A face of exposed β-strands poses an awkward chemical problem. Its greasy side chains lie among polar and charged ones, and a binder has to cover the former without stranding the latter away from water. The target here, an AsnC/Lrp ligand binding domain-containing protein from the TACK group of archaea, offered such a surface, along with a C-terminal tail. Nothing was tested at the bench: every structure and every effect on binding was predicted by a model.

The target sequence: MESYLLLECSSGSVWKVANTIIEIEGVKMAHVVTGNYDVIAFAEFSNIDELTSIIQKVQSLKGVQKTQTAVAMPKQNL

The starting design, an 81-residue minibinder: GKTTPLRAIRPEENGFIAPILFMKDEDKGTYLAYVLYRPKKGEKYKAGDSALTIVTAKTEAELEAKAKEVYEKAKAEWLAQ

Structure prediction before any mutation:
Amino acid sequence: MESYLLLECSSGSVWKVANTIIEIEGVKMAHVVTGNYDVIAFAEFSNIDELTSIIQKVQSLKGVQKTQTAVAMPKQNL
Amino acid sequence: GKTTPLRAIRPEENGFIAPILFMKDEDKGTYLAYVLYRPKKGEKYKAGDSALTIVTAKTEAELEAKAKEVYEKAKAEWLAQ
Repeated sequence: MESYLLLECSSGSVWKVANTIIEIEGVKMAHVVTGNYDVIAFAEFSNIDELTSIIQKVQSLKGVQKTQTAVAMPKQNL
Repeated sequence: GKTTPLRAIRPEENGFIAPILFMKDEDKGTYLAYVLYRPKKGEKYKAGDSALTIVTAKTEAELEAKAKEVYEKAKAEWLAQ
């Protein structure tokens, strides 16, 4: 199971958040962006409890103000 | 402005993985997608090592077509390494 994580971060923290979040087990990609979000990440997990654990770790990072998840639909390609 | 996630997918072919997030731009009434992938084979992934392409369109169908074009180009470049 996979999900996008969409983060709003405090001013001046986006690169520190991005560099820290990539080290969380399950987080496979992270990128600093512009617009309504500041950092996006992509995570893999086996069950909902693992996703909850990832979200809790992300929310506890200094500079993370808000998180939103978008769980990927399984077995979908372009 | 406000964006709303619509759908997330993770196309994968021959080891190339490119998560795509489709969103609606509520203020403009248009659509956008993030196409995120690892640009280099076999390296440990760091935040600065990702590649992100953002595409926009007036319709979901046009957005899906643009996202597919980005995905296919990124995949081809990745496979050619």

The binder met the target with four strands and several loops, and its first strand paired with the backbone of target M73. Each trial mutated the best design so far, called the template.

Trial 1 combined P19W and L36Y, in the binder's second and third strands. P19 lay against target Y4, M29 and F42, with a hydrogen bond from its backbone to Y4, while L36 touched Y4, M29 and H31. With both mutations, the binder was expected to bind far less tightly. It could not be placed reliably on the target. Two large rings may have overcrowded this shared patch, though neither can be blamed alone.

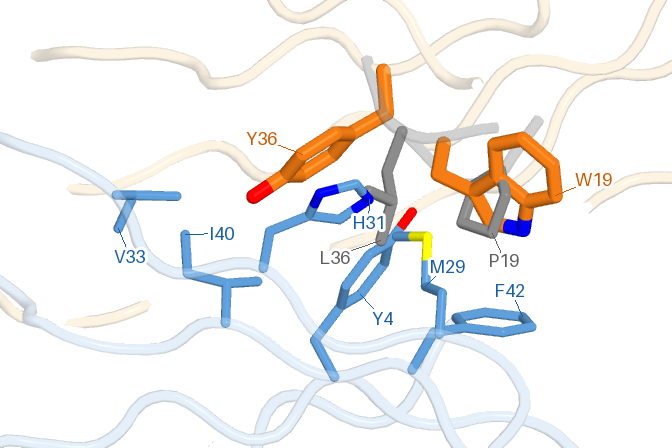
P19W and L36Y near target Y4, M29, H31 and F42, with old side chains in gray, new ones in orange and target residues in blue. Throughout, dashed lines are the polar contacts of just the one model drawn; the text goes by what most predictions agree on, which may be fewer bonds.

Trial 2 made P5L and R7H in the first strand, where P5 rested on target Q68 and R7 grazed M73 and Q76. Carrying the pair, the binder formed a predicted interaction weaker than the template's. Its position became uncertain, leaving no contacts to explain the loss or to separate the two mutations.

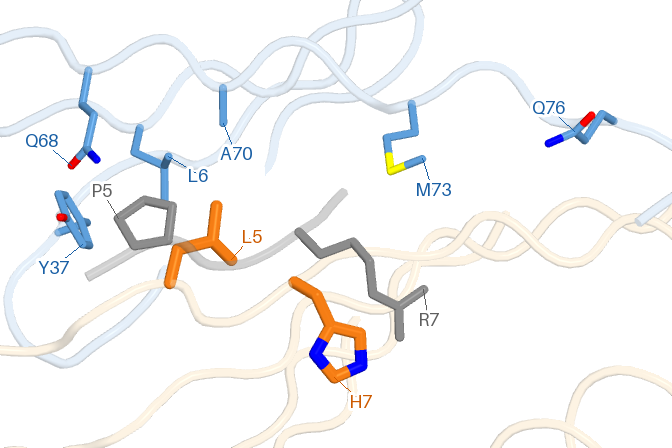
P5L and R7H beside target L6, Q68, M73 and Q76.

Trial 3 introduced P11L and E12K farther along that strand. P11 only brushed target Q76, N77 and L78, and E12 brushed N77. The prediction was a large improvement, and this design became the template. L11 settled against target K75, N77 and L78, while K12 made only glancing contact with K75 and Q76. Nearby, binder R10 gained a backbone hydrogen bond with target M73 and a contact with P74. Replacing proline may have helped the strand follow the tail, but the charge reversal could also have contributed.

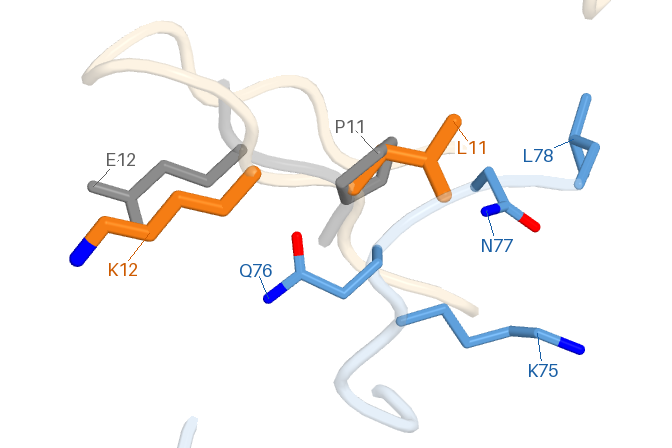
P11L and E12K alongside target K75, Q76, N77 and L78.

Trial 4 paired F22L, in the second strand, with Y71K, in the binder's helix. F22 leaned on target L78, and Y71 just reached Q76. This binder was modelled as a much weaker hit than the template, with no dependable bound arrangement. The aromatic rings may have supported the target's tail, the binder's own fold, or both.

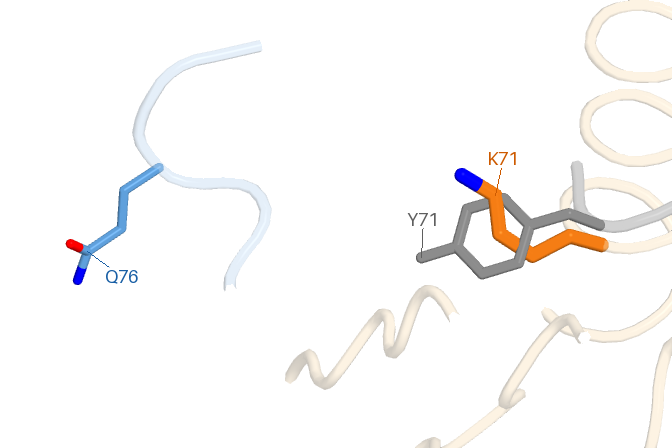
Y71K near target Q76.

Trial 5 tried K12P, replacing the first-strand lysine that skimmed target K75 and Q76. With proline there, the binder was expected to hold on far less tightly, and no reliable complex emerged. Since the lysine touched so little, the backbone is the likelier explanation: proline lacks an amide hydrogen and restricts the shapes a strand can adopt.

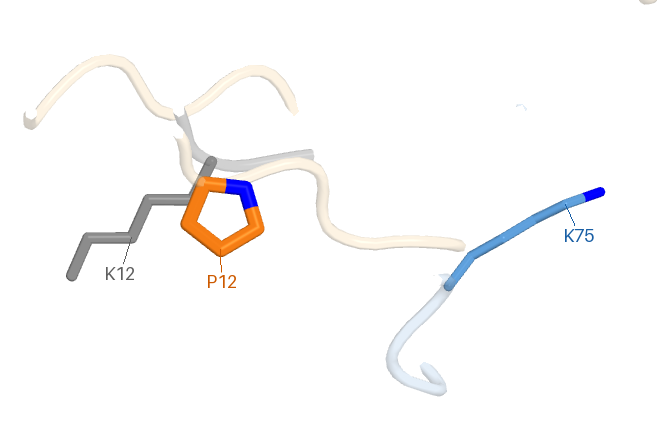
K12P next to target K75.

Trial 6 made L11R, at the leucine nestled against target K75, N77 and L78. The computed interaction was much weaker than the template's. Arginine still reached K75 and L78, but it lost N77 and brought its positive charge close to that of K75. Repulsion probably added to the cost of giving up a compact hydrophobic side chain.

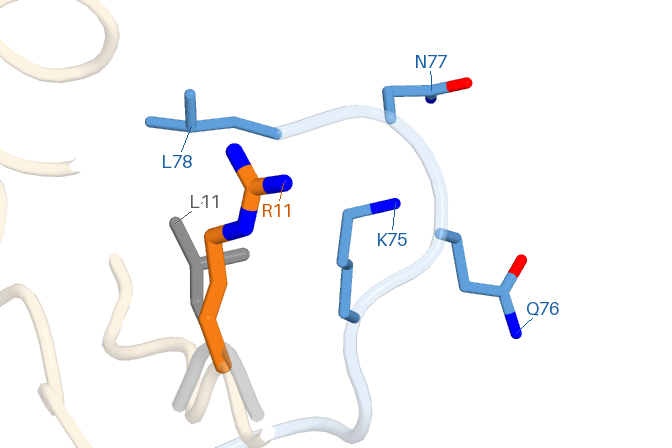
L11R among target K75, Q76, N77 and L78.

Trial 7 tested I20L in the second strand, where isoleucine lightly touched target Y4 and L78. The model predicted a regression from the template. L20 lay against L78, and the backbones of binder L20 and L21 both hydrogen-bonded to Y4. Meanwhile, binder Y34 lost its backbone bond to Y4, and L36 lost contact with it too. Moving a single methyl branch apparently rearranged the surroundings of that tyrosine, at a net cost.

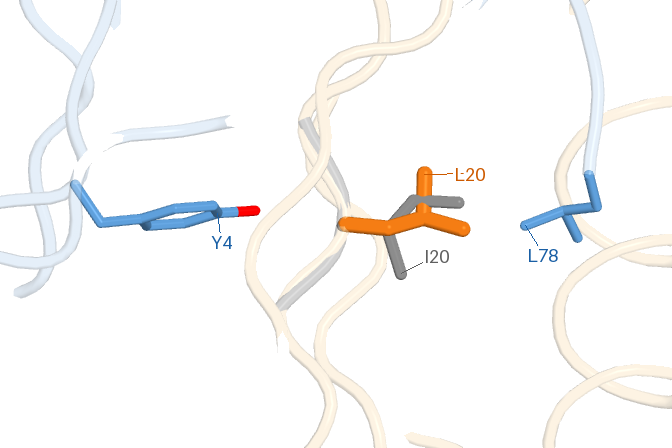
I20L with target Y4 and L78.

Trial 8 placed A47R in a binder loop, where alanine had touched target A18 and N19. The result was a predicted hit comparable to the template, and the mutation was not kept. Arginine lay along target I22 and E23 and hydrogen-bonded to the I22 backbone. Other contacts came and went, so the gains may simply have balanced the losses.

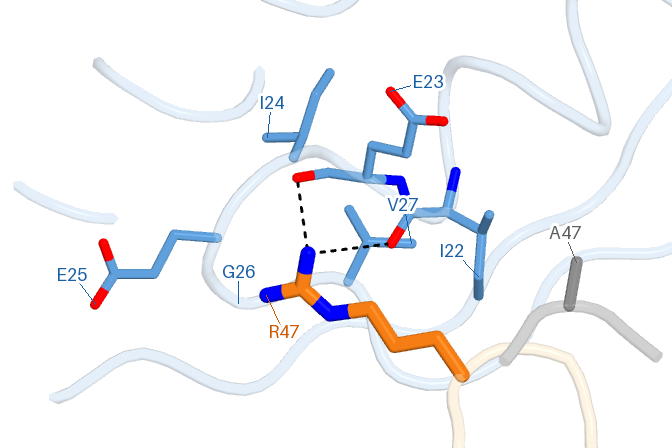
A47R near target I22 and E23, with the old binder laid onto the new pose.

Trial 9 combined K2T with L11W. K2, in the binder's opening loop, grazed target N36, and L11 sat against K75, N77 and L78. With these mutations, far looser binding was expected. T2 still grazed N36, but tryptophan kept only K75, and binder I9 and R10 lost contacts around the tail. The location of these losses suggests that the ring was too bulky, although K2T was never tested separately.

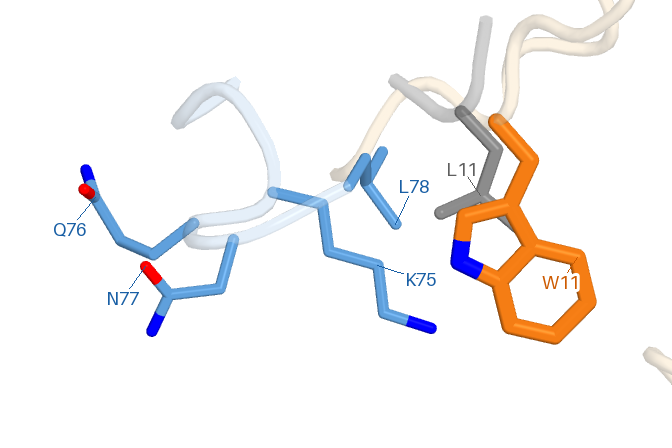
L11W beside target K75, Q76, N77 and L78.

Trial 10 changed the same tail-facing leucine with L11Q. Carrying glutamine, the binder formed a much weaker modelled interaction than the template. Q11 only skimmed target Q76, N77 and L78, and binder R10 lost its contact with P74. Glutamine is uncharged and close to leucine in size, so this result points to a need for hydrophobic surface.

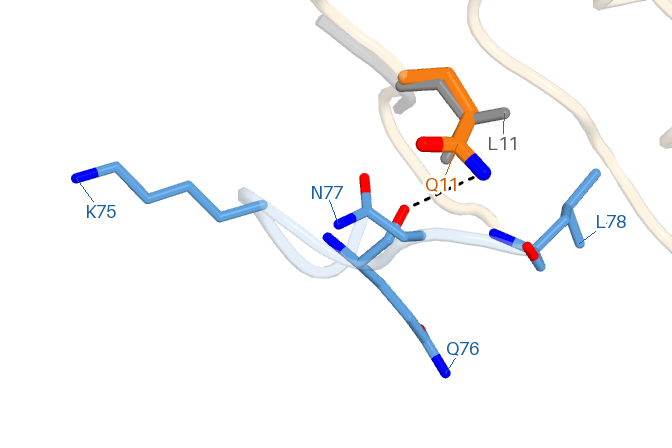
L11Q with the target stretch from K75 to L78.

Trial 11 made L36E in the third strand, where leucine covered target Y4 and M29. The prediction was a large step back, and the binder had no trustworthy placement. Burying a carboxylate against those residues would probably strip it of water without offering a compensating positive charge.

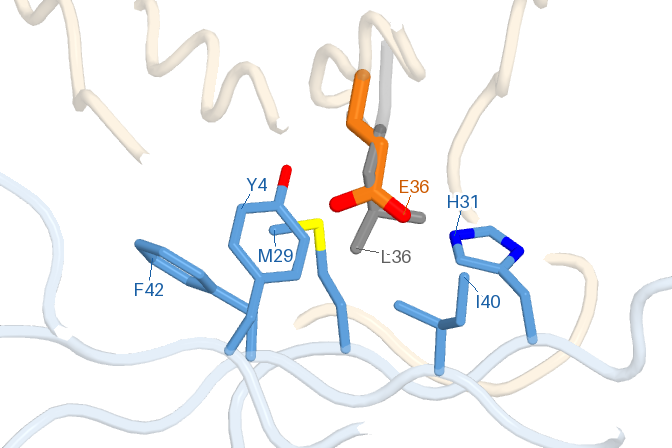
L36E facing target Y4, M29 and H31.

Trial 12 joined R10W with L21Q. In the first strand, R10 formed a salt bridge with target E2, touched F42 and P74, and shared backbone hydrogen bonds with M73 and K75. In the second, L21 rested on target Y4 and L6. The double mutant was computed to be a far weaker hit, and how it would sit was unclear. Losing either the charge pair or the hydrophobic contact could account for that.

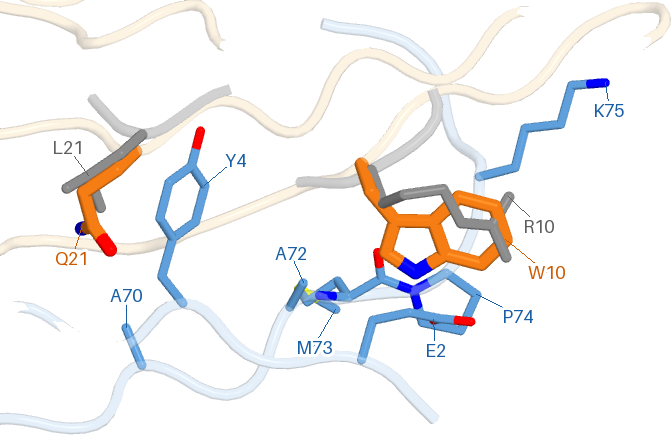
R10W and L21Q around target E2, Y4, M73, P74 and K75.

Trial 13 tried P5I, at the first-strand proline resting on target Q68. With isoleucine, the binder was expected to bind much more tightly, and it became the template. I5 now met target L6. Binder T3 gained contact with Y37, A8 traded A70 and A72 for Y4, and the I9 backbone hydrogen-bonded to Y4. Isoleucine is hydrophobic and β-branched, a shape that suits strands, and it probably helped this one reseat. Leucine lacks that branching, though its earlier result was entangled with R7H.

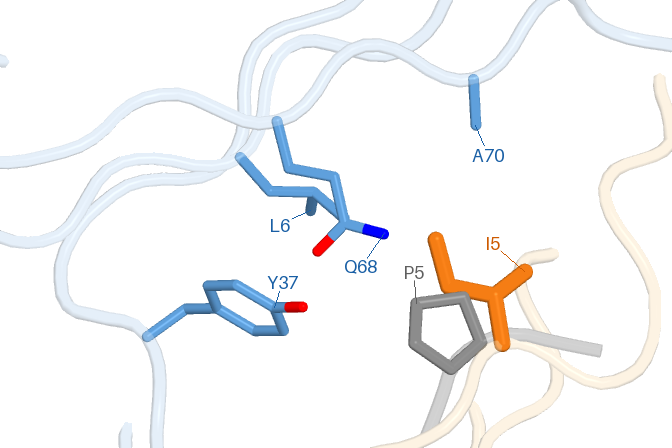
P5I near target L6, Y37, Q68 and A70.

Trial 14 introduced A47P in the loop, where alanine now touched I22 on a target helix. The predicted interaction matched that of the template, which stayed unchanged. Proline kept the same contact, suggesting that this loop could accommodate its rigid ring but had little to gain from it.

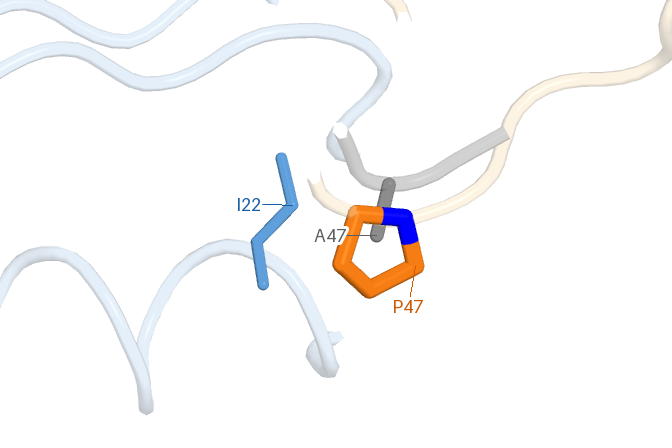
A47P beside target I22.

Trial 15 made S50N, at a loop serine that touched target M29 and hydrogen-bonded to H31. The model returned a large regression. Asparagine still lay against H31 but bonded to the backbone of target A30 instead, and binder T3 lost contact with Y37. Serine's short hydroxyl probably had a reach suited to H31 that the longer amide could not reproduce.

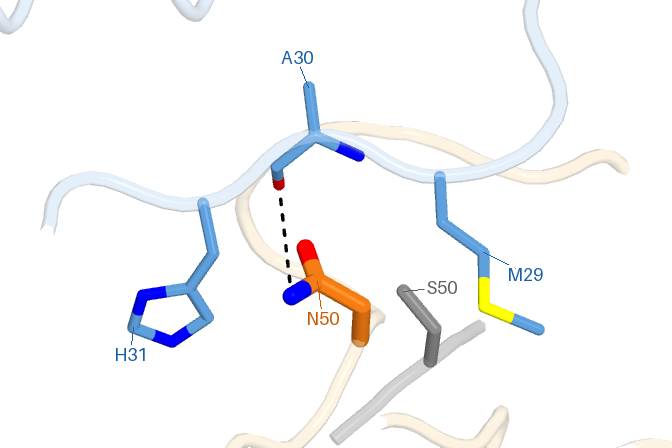
S50N with target M29, A30 and H31.

Trial 16 combined A47P with L52A. A47 touched target I22, and L52, in the fourth strand, touched H31. This binder was a weaker predicted hit than the template. P47 spread over target W15, A18, N19 and I22, and A52 still met H31, but binder I5 lost L6, T3 lost Y37 and L36 lost M29. Because A47P alone had been neutral, trimming the leucine was the likelier cause, perhaps by letting the binder shift.

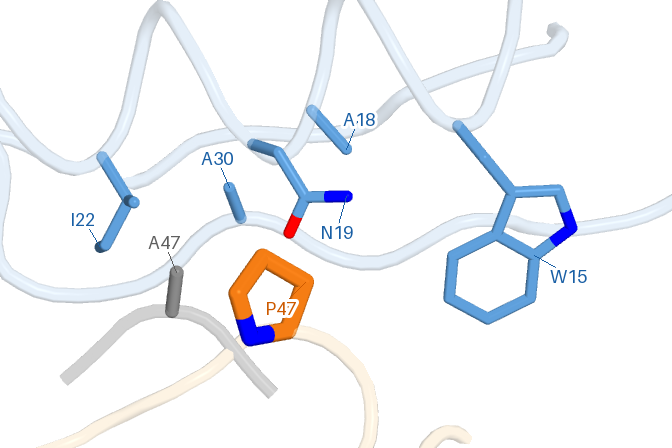
A47P near target W15, A18, N19 and I22, with the old binder laid onto the new pose.

Trial 17 paired I5F with R10K in the first strand. I5 contacted target L6, while R10 held the salt bridge to E2 and lay against F42 and P74. With both changes, the binder was expected to bind far less tightly, and no convincing complex was found. Phenylalanine may have been too large, or lysine may have lacked arginine's reach and flat charged group; the trial could not distinguish these.

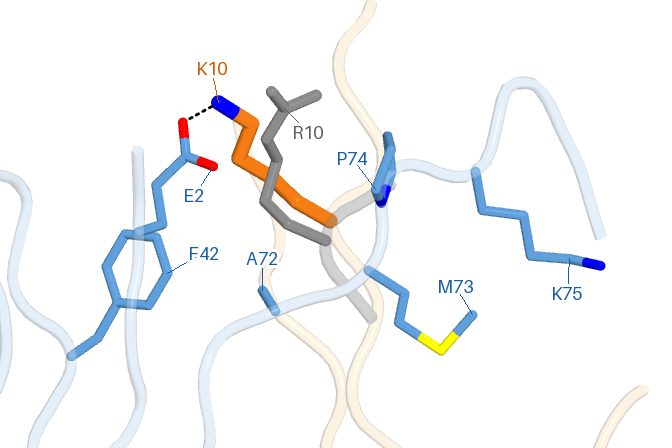
R10K near target E2, F42, M73 and P74.

The best design overall came from trial 13. It carried P5I, P11L and E12K, had a confidently modelled interface, and was predicted to be far better than the start.

Its sequence: GKTTILRAIRLKENGFIAPILFMKDEDKGTYLAYVLYRPKKGEKYKAGDSALTIVTAKTEAELEAKAKEVYEKAKAEWLAQ

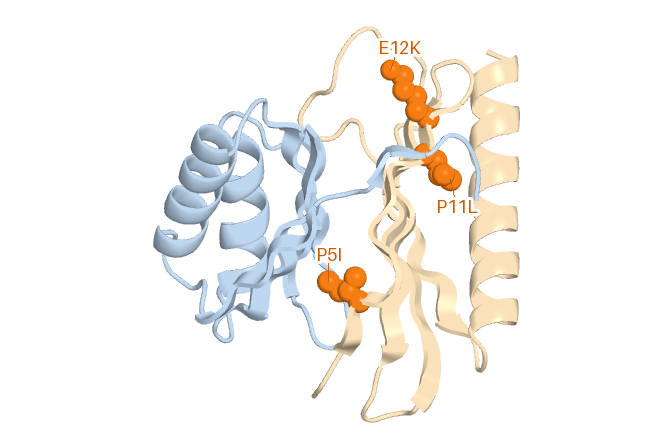
The whole final complex, with the target in pale blue, the binder in pale orange and the side chains that differ from the start as orange spheres.

The predictions favored a binder whose first strand followed the target closely, pairing with the backbone of M73 and K75. Along that strand, they preferred isoleucine at position 5, against target L6, and leucine at 11, against the tail. Arginine at 10 supplied the salt bridge to target E2, although it was only ever changed alongside another residue.

Across the target's sheet, the favored design covered Y4, L6, M29, H31 and F42 with the modest hydrophobic side chains of binder P19, L21, L36 and L52. It also kept a small hydroxyl at position 50 for target H31 and an aromatic ring at 22 against L78. Position 47 was permissive, accepting alanine, arginine or proline.

The predictions argued against proline at binder positions 5 and 12, charged or polar residues at 11, a carboxylate at 36 and a longer amide at 50. Even leucine in place of isoleucine at 20 was costly. Every design that added a bulky aromatic to the interface also fared much worse, though always with a second mutation present. In these models, the target rewarded an unhindered strand and side chains closely matched to the space available.